A binder for the AraC effector-binding domain-containing protein of Campylobacterales

A tryptophan sits at the center of the site studied here, on a target helix, with a tyrosine, a methionine and several acidic residues in reach around it. The target is the AraC effector-binding domain-containing protein from Campylobacterales, and the binder is a minibinder of 66 residues. Every structure and every binding outcome below was computed from modeled complexes of the two proteins; none was measured.

Target sequence: MKVKYLEKFYVAGITIRTNNATELNEETAQIPELWQRYIDESIESKTFNKSNSFAMYGVYNKYEKDVNSDYDYTIGVEVTKPKNAITIEKDKYLVFSKKGEFPDVVIDTWYDVWDYFASENCEYERAYNFDFEKYENEDEVEIYISIL
Starting binder sequence: SFIEWLFKKAEGNPELQKIVEKAEEKLKKYIKKGISGSLVTNIIVFLLLLILKRNPSLRDRFLRRR

Predicted starting complex, target first:
């Protein structure tokens, strides 16, 4: 893992407000329906001003308190203009990355995130500004965690 | 269910059906391990869309079905 500073950038897509308890229960989970909407409504092809990046993003923001409360989740792509996009402000991140097979590599990378911030001697505190998954390649994931 | 929806989207395309079959196997595996099905679904769809970005003909067939 390493520290990265990012300039402001924009992600356009669709957003839901959810929480982990809702997503753990198959009868109430919202993320699978969000994906059906993204595909059936052709959201990506209707997105203007897409960057040259092939990366796709899953963005967590607007935390009520922390990861155990309500948050917004956005799926989308990077765009070059702020209109109709979420603005991920200039910020400092702790970046966790792995190469491997999906879904294993993503699950394992999230375990690395959780293990690190659960340790008593971790050097950083989560800021809960923006956290996101960046998917650019079929065998790699990066998880960006905003830090103080 | 989401997997049934995926199979409907892949209908009539053997290559897409193989991809969805693999996705179903992985989803079942992780649900048995107690991992959220919603989390695994999210990851699988990101992978599928990355694959489709590299194969425009499959992408066009998959994305035009409603």

The tryptophan is target W35. In the starting model, helix 3 of the binder ran across it, with V45, F46 and L49 supplying nonpolar contact and N42 a hydrogen bond. Around this core, binder K9 paired with target D40, K26 with E101, and S38 hydrogen-bonded to E23. Each mutant below was compared with the best design so far.

The first mutant carried N42I, on helix 3. N42 touched target I31 and Y73 and hydrogen-bonded to W35 and Y73. N42I and its predicted consequence for complex formation with the target: a large loss. The model no longer placed I42 reliably against the target, so there were no new contacts to read. Isoleucine has no polar group in its side chain to replace the amide's hydrogen bonds, which probably mattered here. The starting design was kept.

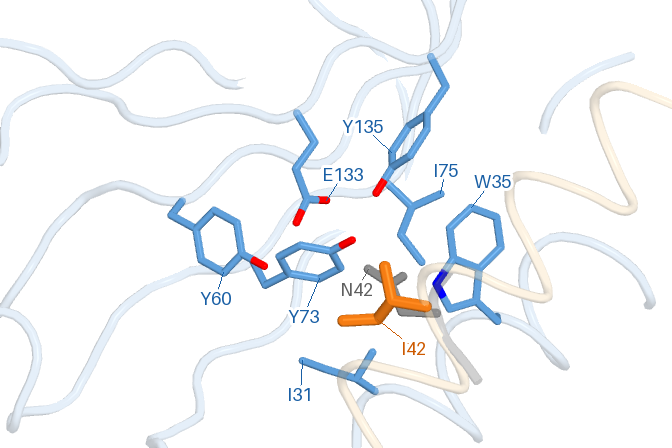
Close-up of N42I, with the old side chain in gray, the new one in orange and target residues, including W35 and Y73, in blue. Each close-up shows one of several predicted models, with close polar atoms joined by dashes; the text counts only contacts that most of the models share.

The next edit, I43A, lay one position along. I43 packed against target F102, P103, V106 and I107. Engineered into the best design so far, I43A was predicted to tighten binding to the target. A43 still met P103 and V106, while binder L39 gained contact with W110 and W114. The smaller side chain may have let the helix settle more favorably. I43A was carried forward.

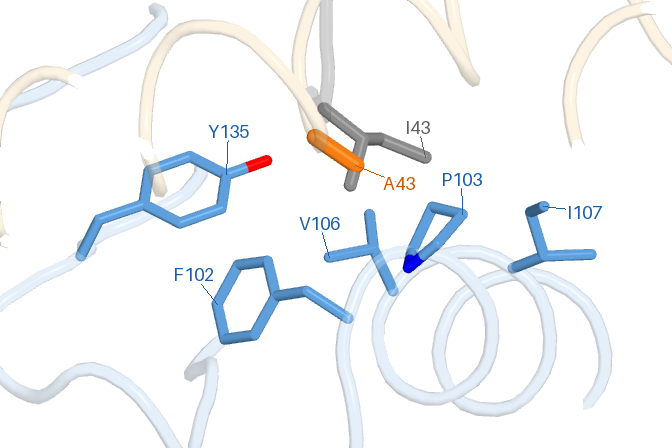
Close-up of I43A beside target F102, P103, V106 and I107.

L39H/T41F/V45I/L50K changed four helix 3 positions at once. L39 lay on target W110 and W114, T41 on P32, V45 on W35, and L50 on M56, Y135, E136, N137 and E138. Next to the best design so far, this variant was predicted to bind the target far worse. No dependable placement emerged for any of the four new residues. Putting polar histidine and charged lysine where leucines had made nonpolar contacts is a plausible cause, but the edits cannot be separated. The best design was unchanged.

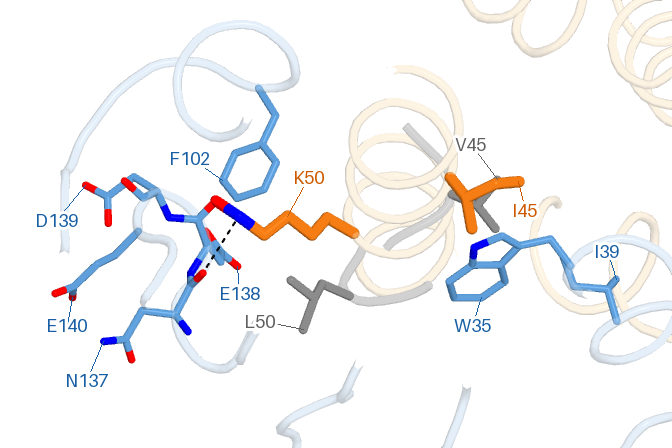
Close-up of V45I and L50K, with target W35, I39, F102, N137 and E138.

A43S/R54Q came next. A43 touched target P103 and V106; R54, further along helix 3, packed on F54 and formed a salt bridge with E138. Incorporating both edits was predicted to reduce affinity greatly. S43 kept the contacts of A43, whereas Q54 had only slight contact with E138. A polar hydroxyl against P103 and V106 may have been unfavorable, though the contacts do not settle the matter. Neither edit was kept.

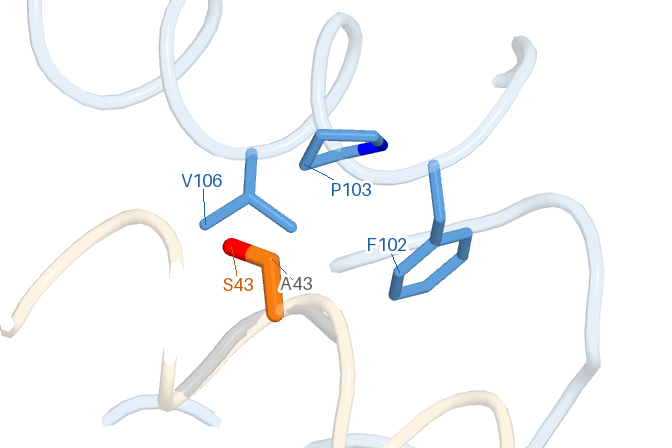
Close-up of A43S beside target F102, P103 and V106.

K9R/G37Y paired an edit on helix 1 with one at the start of helix 3. K9 made a salt bridge with target D40, and G37 had only marginal contact with E23. Predicted binding strength for this variant was higher than for the best design so far. R9 preserved the salt bridge. Y37 packed on N25, E26 and P32, and its backbone hydrogen-bonded to the backbones of E23 and L24. The large aromatic side chain probably helped by covering surface that glycine could not, although the two edits were not tested apart. Both were carried forward.

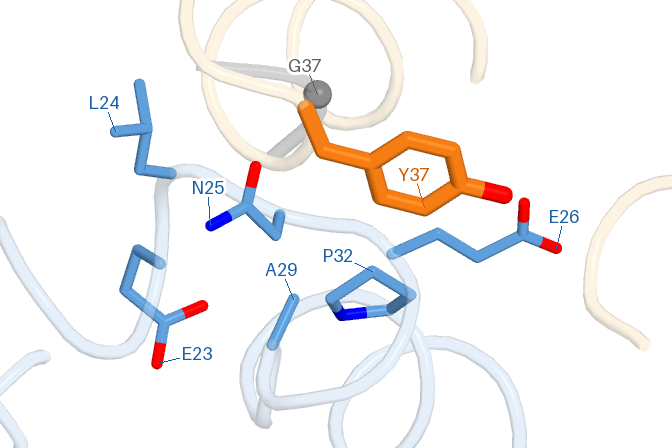
Close-up of G37Y beside target E23, L24, N25, E26 and P32.

Y37S/S38L altered two neighbors. Y37 had the contacts just described; S38 hydrogen-bonded to target E23 through both its backbone and its side chain, and also touched I31. Under Y37S/S38L, the predicted affinity of this binder moved sharply downward. S37 kept a side-chain hydrogen bond to the backbone of E23, while L38 packed on E23, I31 and Y60 without any hydrogen bond. Leucine cannot replace the serine hydroxyl, a likely part of the loss, but the shared change at 37 prevents a firm assignment. The best design stood.

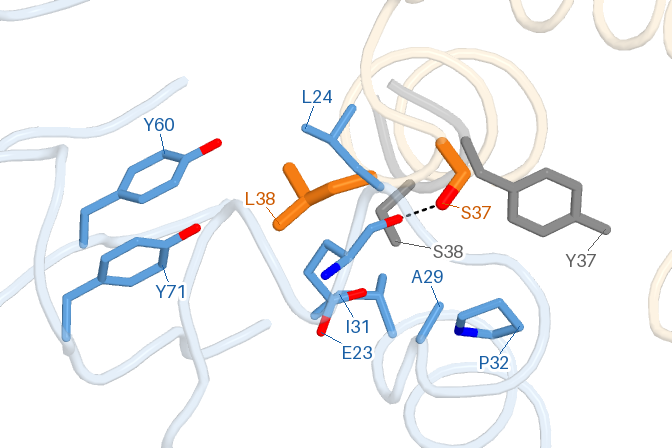
Close-up of Y37S and S38L, with target E23, L24, I31, P32 and Y60.

T41V/L50M followed, both on helix 3. T41 packed on target P32, and L50 on M56, Y135, E136 and E138. T41V/L50M and its predicted consequence for complex formation with the target: no real difference. V41 stayed on P32, and M50 kept the contacts of L50 while adding N137. Valine is close to threonine in size, and methionine is nonpolar like leucine, which fits the result. The best design was left as it was.

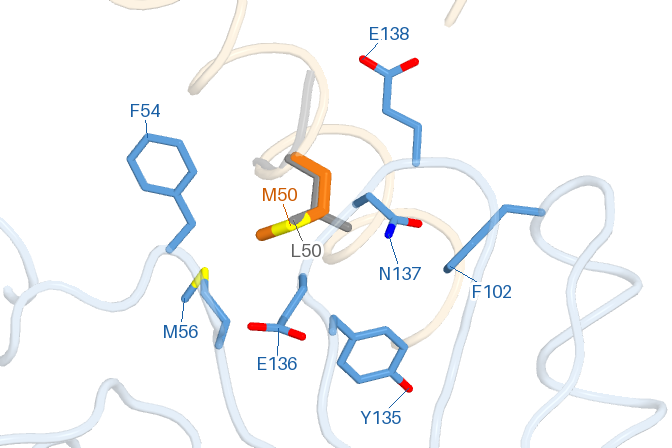
Close-up of L50M beside target M56, Y135, E136, N137 and E138.

F2I changed the second residue, on helix 1, where F2 packed on target P32. Engineered into the best design so far, F2I was predicted to preserve binding at about the same level. I2 touched P32 and W35, while binder W5 lost its hydrogen bond to D40. Isoleucine still offered a nonpolar surface to P32, a probable reason for the small effect. F2 was retained.

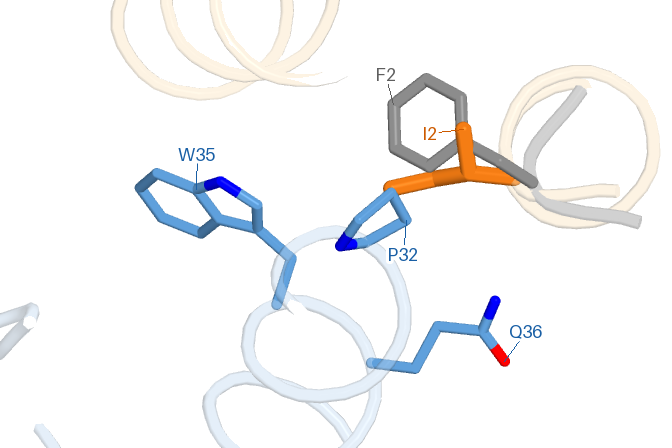
Close-up of F2I beside target P32, W35 and Q36.

F2Y/K26N/S36R/L50S spread four edits over the binder. F2 lay on target P32; K26, on helix 2, touched P103 and formed a salt bridge with D104; S36, in the loop before helix 3, packed on L24 and hydrogen-bonded to the backbone of E23; L50 lay on M56, Y135, E136 and E138. Next to the best design so far, this variant was predicted to bind the target far worse. The whole pose shifted: Y2 met P103, N26 hydrogen-bonded to Q36, R36 paired with E44, and S50 moved to E23 and L24. Neutral asparagine cannot form a salt bridge with D104, which may have contributed, but no single edit can be blamed. None was kept.

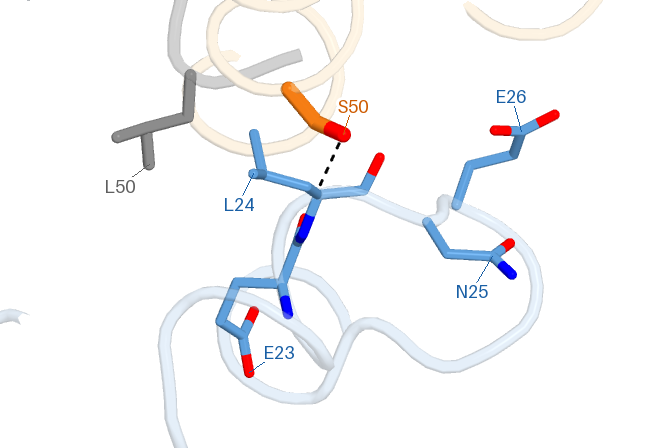
Close-up of L50S, with the old binder laid onto the new pose, near target E23, L24, N25 and E26.

Y30F/L47S/L50M/R54A also combined four edits. Y30, on helix 2, touched target P103, D104 and I107 and hydrogen-bonded to D104. On helix 3, L47 packed on F102 and E138, L50 on M56, Y135, E136 and E138, and R54 hydrogen-bonded to the backbone of E136. Incorporating these edits was predicted to boost affinity. F30 stayed on D104 and I107, S47 met F102 and P103, M50 added F102 and N137, and A54 only grazed E138. Binder K29 also gained a salt bridge with D104. The contacts do not show which edit was responsible. All four were carried forward.

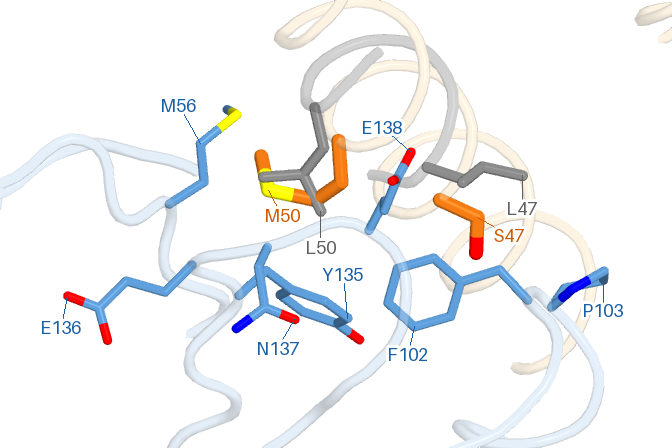
Close-up of L47S and L50M, with target M56, F102, P103, Y135 and E138.

L39I/R65H came next. L39 packed on target I107, W110 and W114; R65, in the tail, lay near K46, which has the same charge. Predicted binding strength for this variant was level with that of the best design so far. I39 held both tryptophans but lost I107, and H65 had only faint contact with D40. Isoleucine matches leucine closely in size and polarity, which probably explains the small effect. The best design did not change.

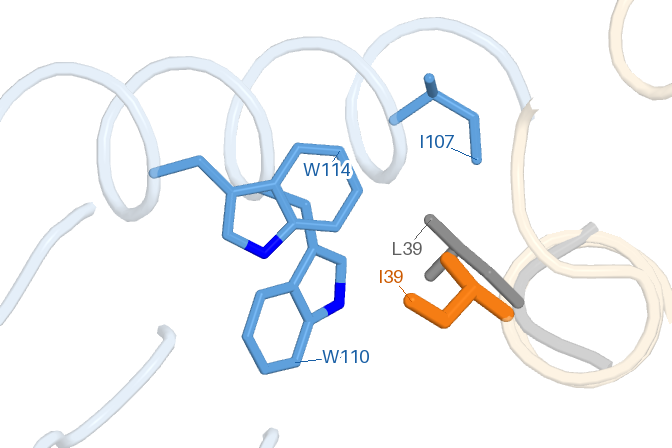
Close-up of L39I beside target I107, W110 and W114.

S38D/S47A returned to the serine facing E23. S38 made backbone and side-chain hydrogen bonds to target E23 and touched I31, while S47 packed on F102 and P103. Under S38D/S47A, the predicted affinity of this binder moved far downward. A47 kept both contacts of S47. D38 kept its backbone hydrogen bond but lost those of the side chain, and it sat close to E23. Repulsion between two negative charges is the likely reason. The edits were dropped.

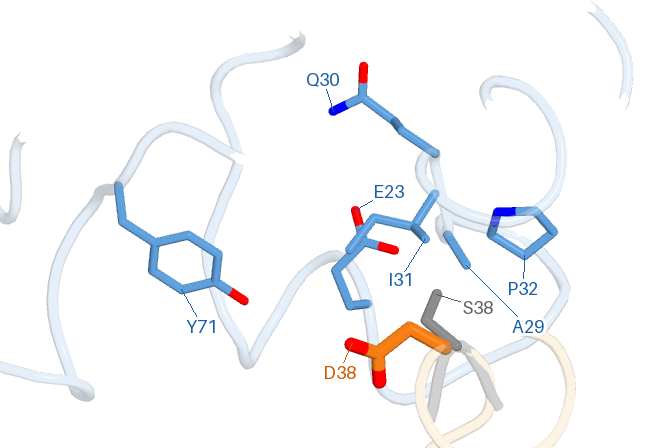
Close-up of S38D beside target E23, I31 and P32.

S36N/Y37S/S47P/I51L covered the loop and helix 3. S36 packed on target L24 and hydrogen-bonded to the backbone of E23; Y37 packed on N25, E26 and P32, with a backbone hydrogen bond to L24; S47 lay on F102 and P103; I51 had little contact with E138. S36N/Y37S/S47P/I51L and its predicted consequence for complex formation with the target: a loss. N36 touched E23 and L24 without a hydrogen bond, S37 lost P32, P47 exchanged P103 for Y135, and L51 packed on E138. The smaller side chain at 37 may have cost useful contact, but four edits were made together. The best design remained in place.

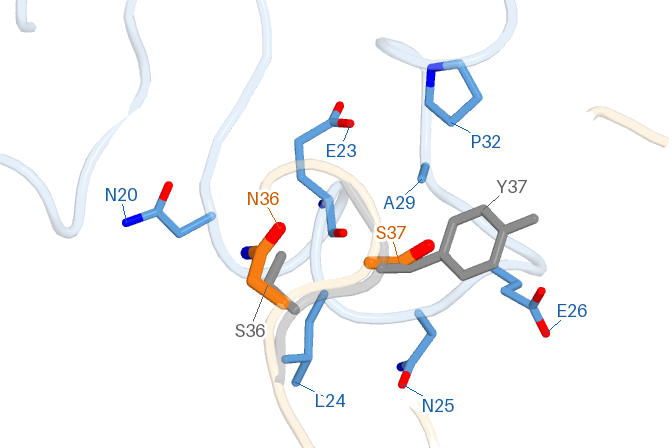
Close-up of S36N and Y37S, with target E23, L24, N25, E26 and P32.

K22R/K29A/I35R/M50L was next. On helix 2, K22 paired with target E101 and K29 with D104; I35, in the loop, packed on Y111; M50 touched M56, F102, Y135, E136, N137 and E138. Engineered into the best design so far, the four edits were predicted to preserve binding at about the same level. R22 kept its salt bridge, R35 stayed on Y111, and L50 lost only E138. A29 had no lasting contact. Most of the interface thus survived, which fits the result. No edit was adopted.

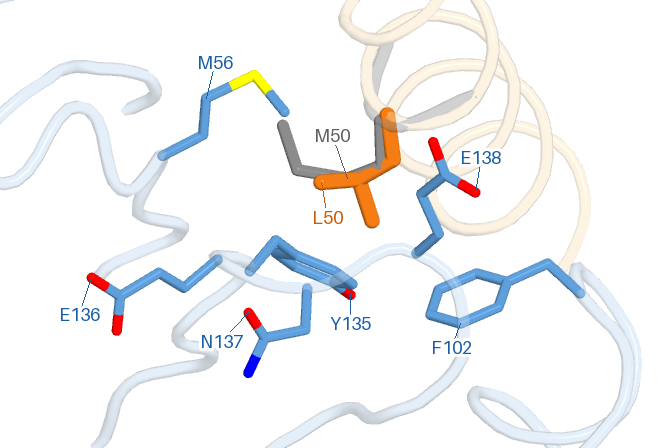
Close-up of M50L beside target M56, F102, Y135, E136, N137 and E138.

Y37Q/I51G revisited two helix 3 positions. Y37 packed on target N25, E26 and P32, with its backbone hydrogen bond to L24, and I51 lay at the edge of E138. Next to the best design so far, this variant was predicted to bind the target worse. Q37 kept the backbone hydrogen bond but touched A29 instead of P32; G51 was still marginal. Losing the aromatic ring probably weakened this corner, though I51G may have played a part. Y37 and I51 stayed.

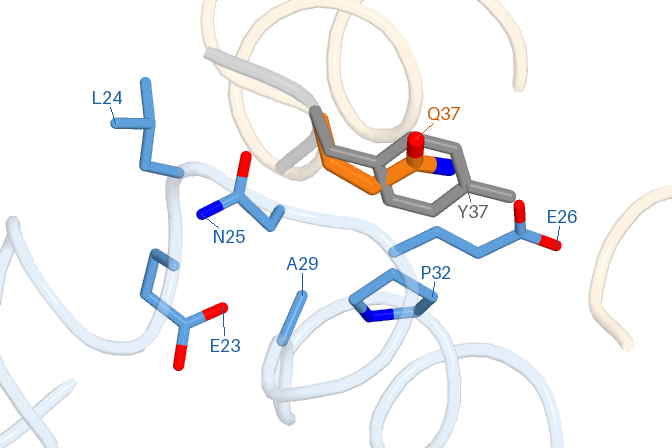
Close-up of Y37Q beside target L24, N25, E26, A29 and P32.

F2I was tried again, now in the improved design, where F2 still packed on target P32. Incorporating it was predicted to reduce affinity. I2 remained on P32, but binder T41 lost its contact there and N42 lost I31. Isoleucine lacks the aromatic ring, yet the contacts do not fully explain why the same edit had made little difference earlier. F2 was kept.

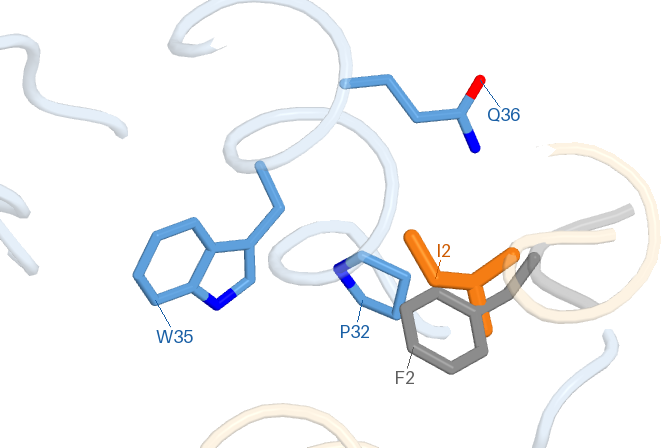
Close-up of F2I in the improved design, with target P32, W35 and Q36.

V45T/L49M changed two residues facing the central tryptophan. V45 packed on target W35, and L49 on W35, I39 and M56. Predicted binding strength for this variant was about level with that of the best design so far. T45 and M49 kept every one of those contacts. Both replacements are close in size to the originals, a likely reason for the result. The best design was not replaced.

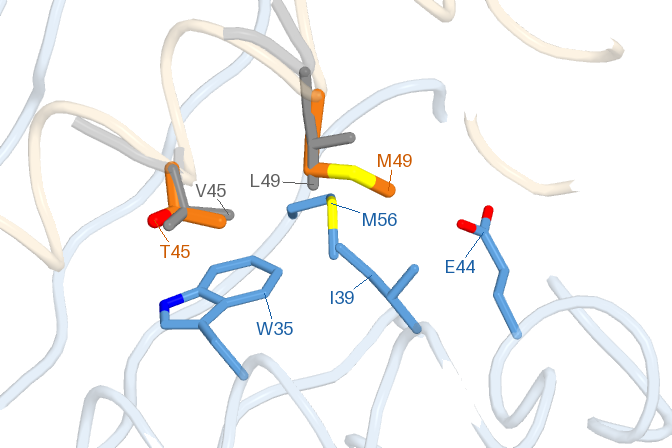
Close-up of V45T and L49M beside target W35, I39 and M56.

The overall best was therefore the design carrying K9R, Y30F, G37Y, I43A, L47S, L50M and R54A, predicted to bind far better than the starting design.

Final binder sequence: SFIEWLFKRAEGNPELQKIVEKAEEKLKKFIKKGISYSLVTNAIVFSLLMILKANPSLRDRFLRRR

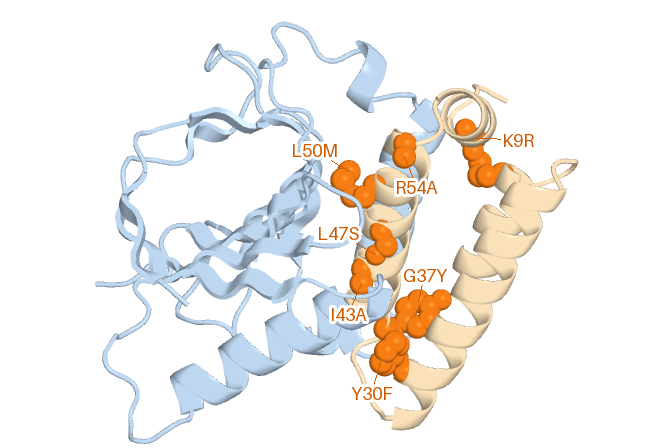
The whole final complex, with the target in pale blue, the binder in pale orange and the side chains that differ from the start as orange spheres.

The predictions favor a binder that lays a largely nonpolar helix across target W35 and places a few polar groups precisely. Position 42 is best served by asparagine, which hydrogen-bonds to W35 and Y73; isoleucine there was strongly disfavored. Position 38 wants a small hydroxyl side chain facing E23. Aspartate brings a like charge, and leucine lacks the hydrogen bonds, though both were tested with a second edit. Position 37 favors tyrosine, since serine and glutamine appeared only in weaker combinations.

Position 43 suits a small nonpolar residue: alanine was favored over isoleucine, while serine fared badly alongside R54Q. Position 39 accepts leucine or isoleucine against W110 and W114. Positions 45 and 49 tolerate side chains of similar size, and position 50 accepts leucine or methionine; serine and lysine at 50 occurred only in failed combinations. Phenylalanine at position 2 is the safer choice, with some doubt. F46 has the broadest contact around W35 but was never varied.

At the rim, basic residues suit the target's acids: R9 for D40, and K22 and K26 for E101 and D104. The pairing of K29 with D104 seems dispensable. What to avoid is an acid beside E23, or the loss of N42's hydrogen bonds at the center.